Q: The target is a reverse transcriptase-like protein from Tissierellia.

Target sequence: MIKAYLTWISTPYEGEDMEIRYRIFKDEELIVKESIFEEYTKPALCGLVSMSKLLKELEKHIKDEIVVVINDGALFEMLNGTSRTKKEEVQYLGHKVRKAIDKFYNIRIENISGNHLEIQEWSNILKP

Starting minibinder: GPRPLTRADLAEFERYYRRYLEEGVAPPPSVVSVYRARLRASGVEPKRSMTLREIYEAIARAVA

Folding the sequences together gives this model.
């Protein structure tokens, strides 16, 4: 089983990069630890862009059982199709990311916002 | 600032990259943005998405 953890560190300042951070475990063993520096990304798009980068890395595991752990309600709604956003850029990128998710044989997105113990573990895994 | 890269810049970024390999601590995104600007000032268009290894390699090529 593949278990991936995702966060991003965004900035309000145009011209500054966002850091995309993910950790990928195979059978509880860390196999990927990465930081990607993405050019400035509008705050509303940061989660979708970050998920897109993780999904690209996960393509080599496309037939495996995959769980992706996030801590962001807005991203979760965009990924499960329940987002009520009216922003066309977000709708468009959300559709593209959902289509990318559909290529995977057995993938599940887990949002842990609201669970204190899971958030603590998630934060520890995603530390430098 | 937006000046061209120097060999001192390579040495500085190598310290960031070594710290990342040894301690898992990445440089702040604001620092990375400065190196992107210096790559452009050196005539090298950086990719939109870059790992620290990719940035290090781009800097090394630009000052060679």

A: All the structures and binding outcomes here are computed predictions, not measurements.

Q: If we swap A26→S, V32→F and R36→M into the binder, does it hold the target any differently?

A: Yes, its predicted hold is far weaker, so the parent sequence stays. In the parent, A26 and V32 rest against target F37, while R36 forms salt bridges with target D17 and E39. Methionine cannot pair with those acids, a plausible cost, but the mutant has no reliable pose and no single mutation can be blamed.

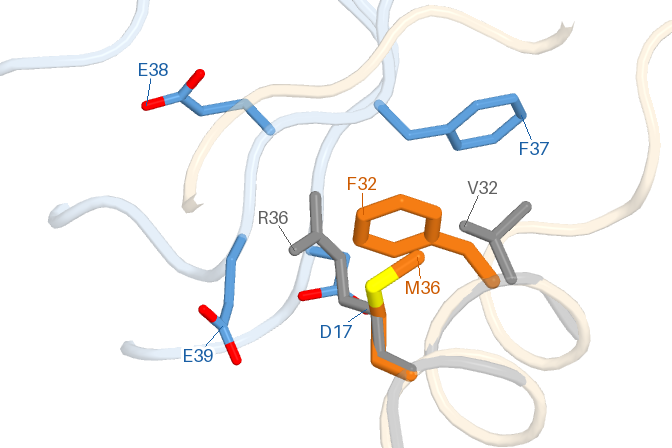
R36→M and V32→F beside target D17, F37, E38 and E39, with old side chains gray, new ones orange and target residues blue. Dashes in these pictures mark polar contacts in a single prediction; some don't hold up in repeat predictions, and the text doesn't count them.

Q: Good or bad for binding: E23→Q, S33→Q, M50→Q and T51→L?

A: Very bad, by prediction. The parent's small S33 hydrogen-bonds to the target loop at G15 and D17, where a longer glutamine may not fit. Binder M50 and T51 also touch the target strand, at F37 and E34. The mutant cannot be placed with confidence, so the cause stays open.

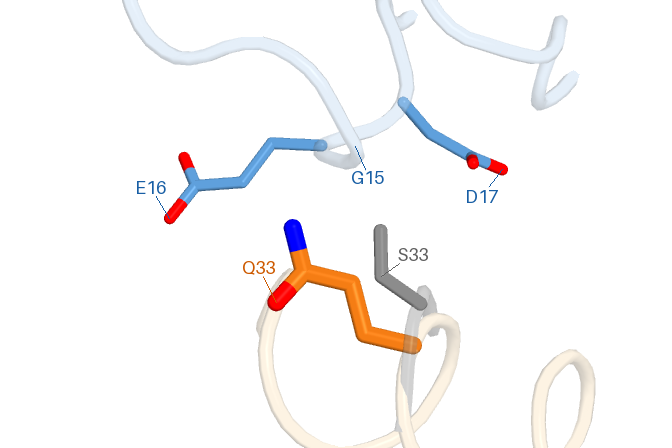
S33→Q, laid onto the parent's pose, beside target G15, E16 and D17.

Q: Estimate whether Y20→H, G24→S, P29→M and S30→R together improve, impair or maintain binding.

A: They likely maintain predicted binding, and the parent stays. On the binder's second helix, M29 reaches target I9, M18 and E19 as well as proline's partners D17 and F37, and R30 pairs with target E16. Binder S24 gains a hydrogen bond to the backbone of target P128, but H20 loses tyrosine's bond to the backbone of target S35. Gains and losses may cancel.

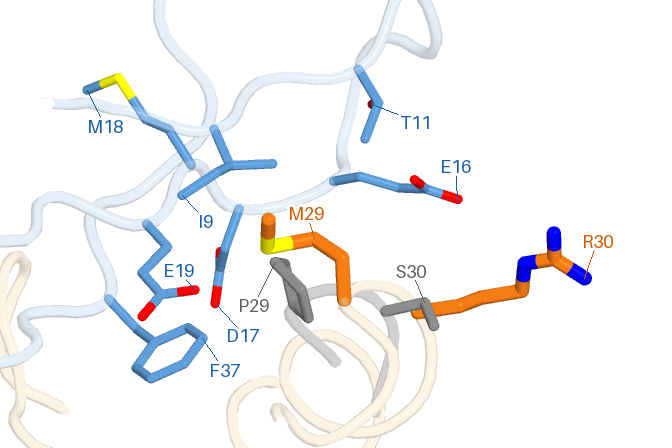
P29→M and S30→R with target I9, T11, E16 to E19, and F37.

Q: Tell me plainly whether G24→Y, A26→T, P29→H and R36→H help or harm.

A: They harm predicted binding, and no dependable pose emerges. The parent's A26, P29 and R36 all meet target F37. Histidine is shorter than arginine and mostly uncharged, so position 36 probably loses its salt bridges, though the other mutations may contribute.

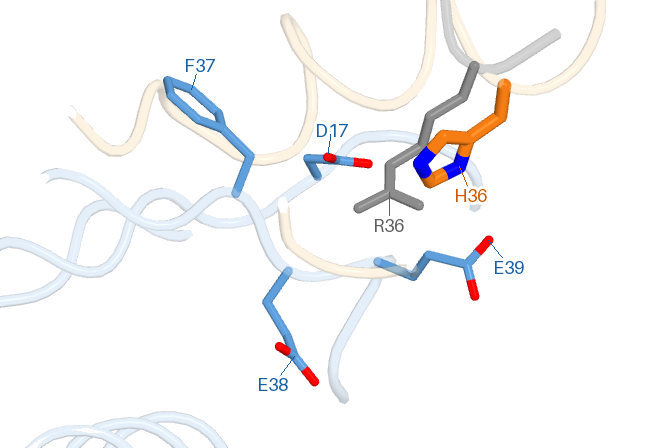
R36→H, laid onto the parent's pose, near target D17, F37, E38 and E39.

Q: I'm tempted to drop R36→K from the panel. Would I miss a better binder?

A: No, it is predicted to bind about the same, so R36 stays. Lysine keeps the salt bridge to target D17 and the hydrogen bond to the F37 backbone, while losing E39. This suggests that a positive charge reaching D17 does much of the job here.

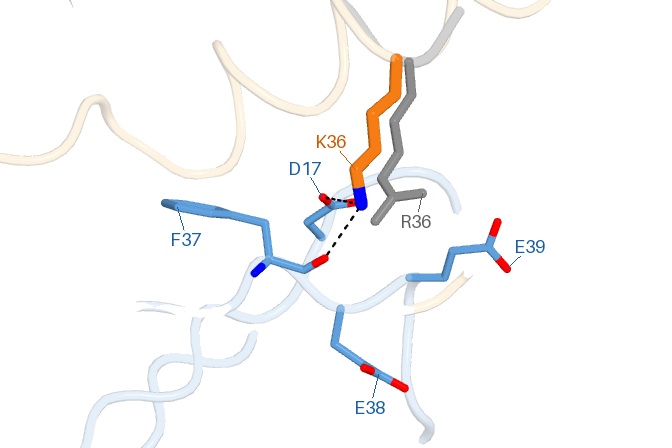
R36→K beside target D17, F37, E38 and E39.

Q: Does the mutant with Y20→F, S33→L and R40→A hold on any differently?

A: Yes, its modelled hold is much poorer, and its placement is uncertain. Each mutation removes a polar group: the hydroxyl of binder Y20 that bonds to target S35, that of S33 by target G15 and D17, and the charge of R40 that pairs with target E39. Their separate costs are unknown.

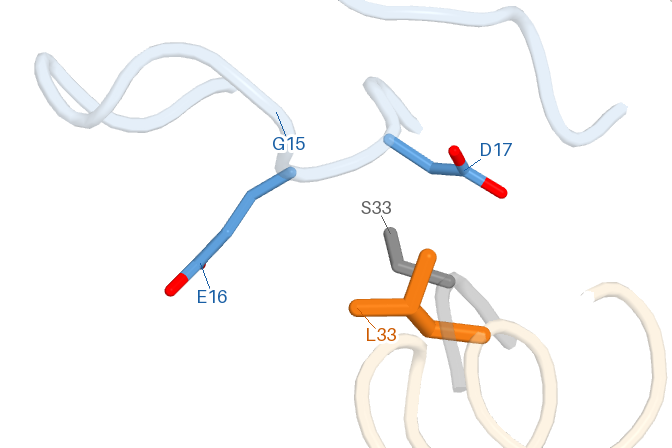
S33→L beside target G15, E16 and D17.

Q: Is R40→E good or bad for binding?

A: Bad, the prediction says. This second-helix position loses its salt bridge to target E39, and the glutamate finds no steady partner. A negative charge probably suits this acidic patch poorly.

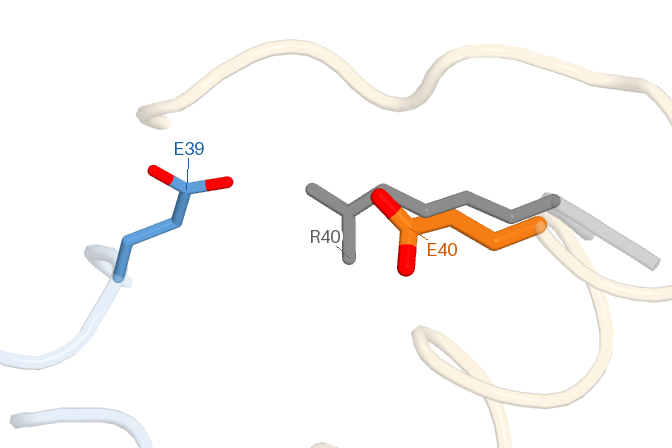
R40→E beside target E39.

Q: What is your estimate for S49→P: improved, impaired or maintained binding?

A: Predicted binding is severely impaired, with no trustworthy pose. Binder S49 hydrogen-bonds to target E38 and K53, from a loop whose neighboring residues bond backbone to backbone with the target. Proline removes the hydroxyl and restricts the backbone, and either could upset that pairing.

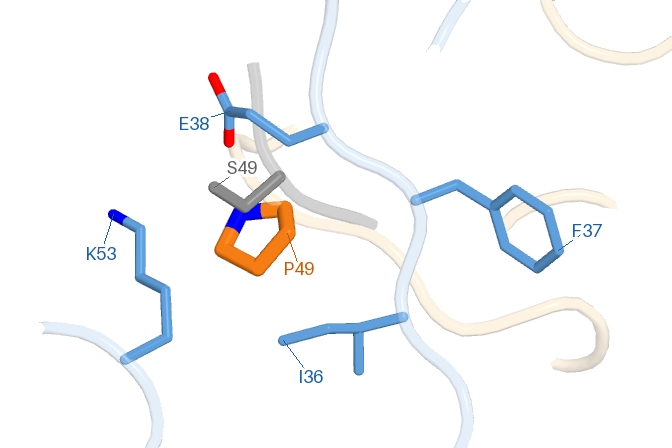
S49→P with target I36, F37, E38 and K53.

Q: Plainly, does T51→R help or harm?

A: It helps predicted binding, and this mutant becomes the parent sequence. In that same binder loop, threonine only leans on target E34. Arginine lies against target E34 and I36 and forms salt bridges with E34 and the helix residue E57. Its length and charge appear to reach acids that threonine cannot pair with.

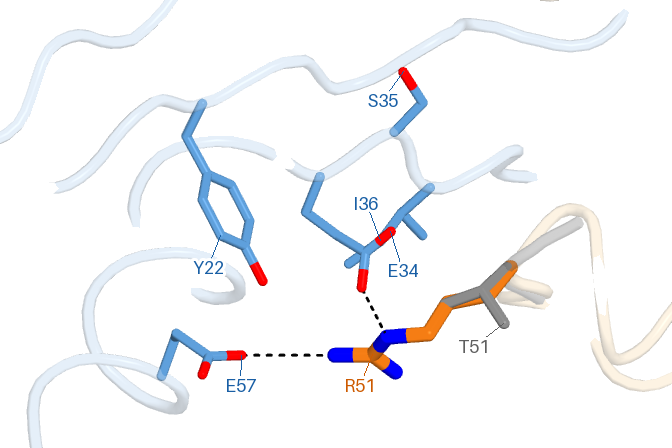
T51→R with target Y22, E34, S35, I36 and E57.

Q: Would dropping the mutant with E23→K, A26→R and M50→Y mean missing a better binder?

A: No, drop it; predicted binding declines. Binder R26 and Y50 keep their predecessors' contact with target F37 and add hydrogen bonds to target D17. However, K23 loses a faint touch on target P128, and binder R40 loses its bridge to target E39. That bridge may matter, but the contacts do not clearly explain the decline.

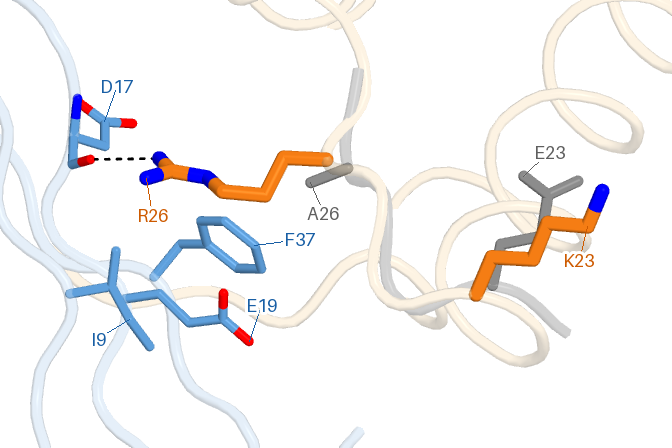
A26→R and E23→K, with the old binder laid onto the new pose, near target I9, D17, E19 and F37.

Q: If we swap in P29→L, does the hold change?

A: Yes, it is predicted to hold better, and L29 joins the parent sequence. Proline here rests only on target D17, whereas leucine spreads across I9, D17, M18, E19 and F37. The wider packing seems to outweigh the hydrogen bonds to the target backbone that binder S33 and R36 lose. Methionine reaches the same patch without a net gain, but its accompanying mutations cloud the comparison.

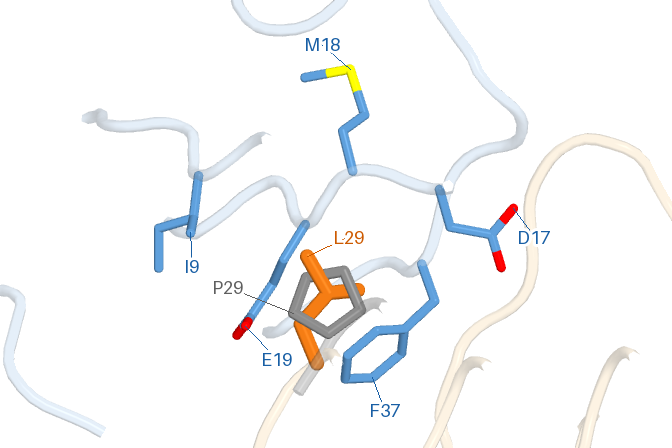
P29→L with target I9, D17, M18, E19 and F37.

Q: Good or bad: V25→A, M50→Y and R51→I?

A: Bad for predicted binding, so the parent stays. Binder I51 only grazes target E34 and S35, giving up arginine's salt bridges to E34 and E57 and its hydrogen bond to Y22. That is the likeliest cause, since binder Y50 keeps the backbone bond to target F37 and V25 has little contact to lose.

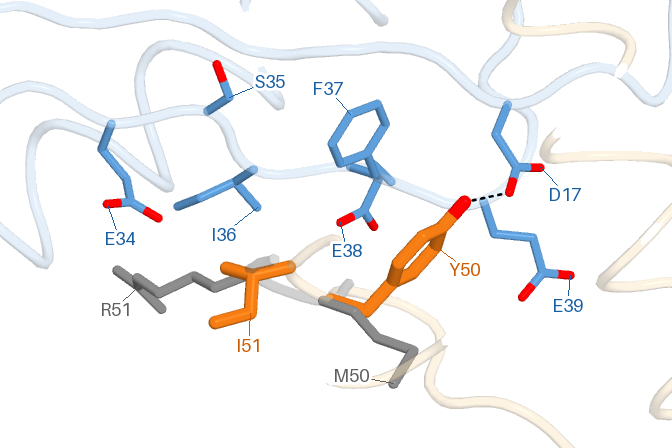
R51→I and M50→Y with target D17 and E34 to E39.

Q: Estimate the effect on binding of E22→A, S30→R, A37→D and L52→Y.

A: They likely improve it, by prediction, and all enter the parent sequence. On the binder's third helix, Y52 covers target S35, I36 and F37, where leucine meets only F37. Binder positions 22, 30 and 37 have no lasting target contact before or after. Tyrosine makes the visible difference, but nothing isolates it as the cause.

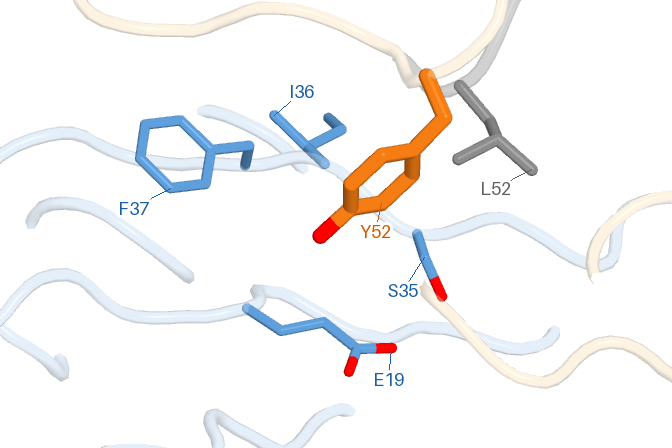
L52→Y with target E19, S35, I36 and F37.

Q: Tell me plainly whether V25→E, V32→I and Y52→L help or harm.

A: They help in the prediction, giving a new parent sequence. Binder I32 adds target D17 to valine's contact with F37, and binder A26 and L29 regain target F37 and I9, respectively. Meanwhile, E25 only brushes target P128, and L52 falls back to target F37 alone. A snugger second helix may explain the gain, and tyrosine at 52 appears dispensable.

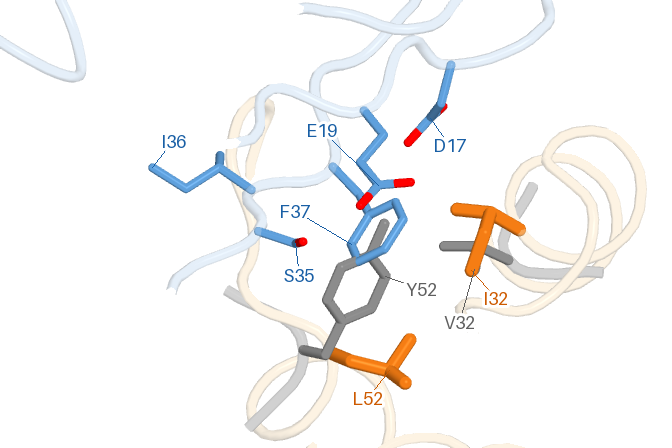
Y52→L and V32→I with target D17, E19, S35, I36 and F37.

Q: If I leave out the mutant with E23→P, L29→A and R36→V, do I miss a better binder?

A: No, computed binding falls sharply, and no pose is convincing. Alanine is probably too short for the target patch that L29 covers, and valine cannot replace R36's salt bridge to target D17. Binder E23 hardly meets the target, but proline there could disturb the first helix.

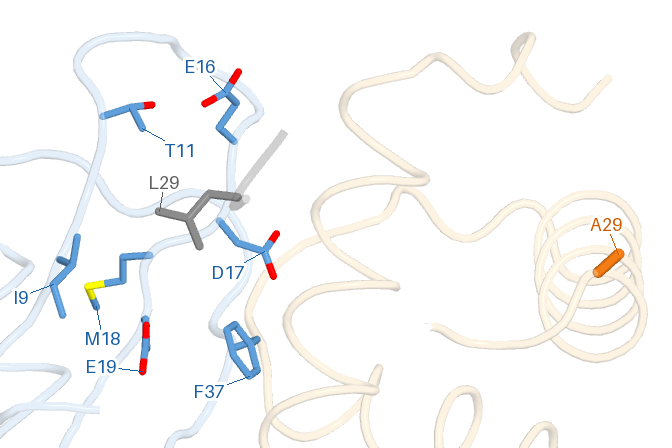
L29→A, laid onto the parent's pose, with target I9, T11, E16 to E19, and F37.

Q: With E25→V, I32→V, S49→A and R51→T, does the binder hold on differently?

A: Yes, its predicted hold is far weaker, and the parent stays. Binder positions 25 and 32 keep similar contacts. But A49 loses the hydrogen bonds to target E38 and K53, and T51 loses the salt bridges to target E34 and E57, which points to the loop's polar contacts as the main loss.

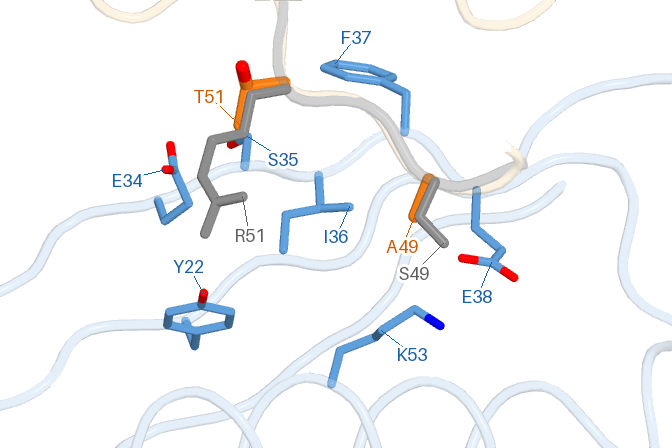
R51→T and S49→A with target Y22, E34 to E38, and K53.

Q: Which design comes out best overall?

A: The current parent sequence, predicted to bind far better than the start and with a confidently modelled interface. It carries E22→A, V25→E, P29→L, S30→R, V32→I, A37→D and T51→R.

Final sequence: GPRPLTRADLAEFERYYRRYLAEGEAPPLRVISVYRDRLRASGVEPKRSMRLREIYEAIARAVA

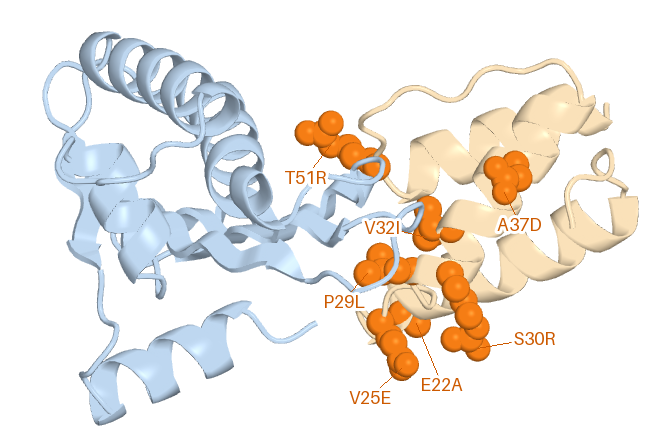
The whole final complex, with the target pale blue, the binder pale orange and side chains that differ from the start as orange spheres.

Q: So what does this target want from a binder?

A: The predictions favor nonpolar packing around target F37, flanked by positive charges facing the target's acids. Binder A26, L29, I32, L52 and I55 supply the packing, with leucine at 29 a gain on its own. Arginine at 51, also a gain on its own, pairs with target E34 and E57. Binder position 36 accepts arginine or lysine toward target D17, R40 pairs with target E39, and R48, never varied, meets target E38 and E39. In the binder loop, R48 and M50 bond to the target backbone, and serine at 49 bonds to target E38 and K53.

They disfavor glutamate at binder position 40 and proline at 49. Mutants that remove the charge at 36 or 51, enlarge S33, or put alanine at 29 or 49 also fare worse, though always alongside other mutations. Extra contacts do not guarantee better predicted binding, especially when an existing salt bridge is lost.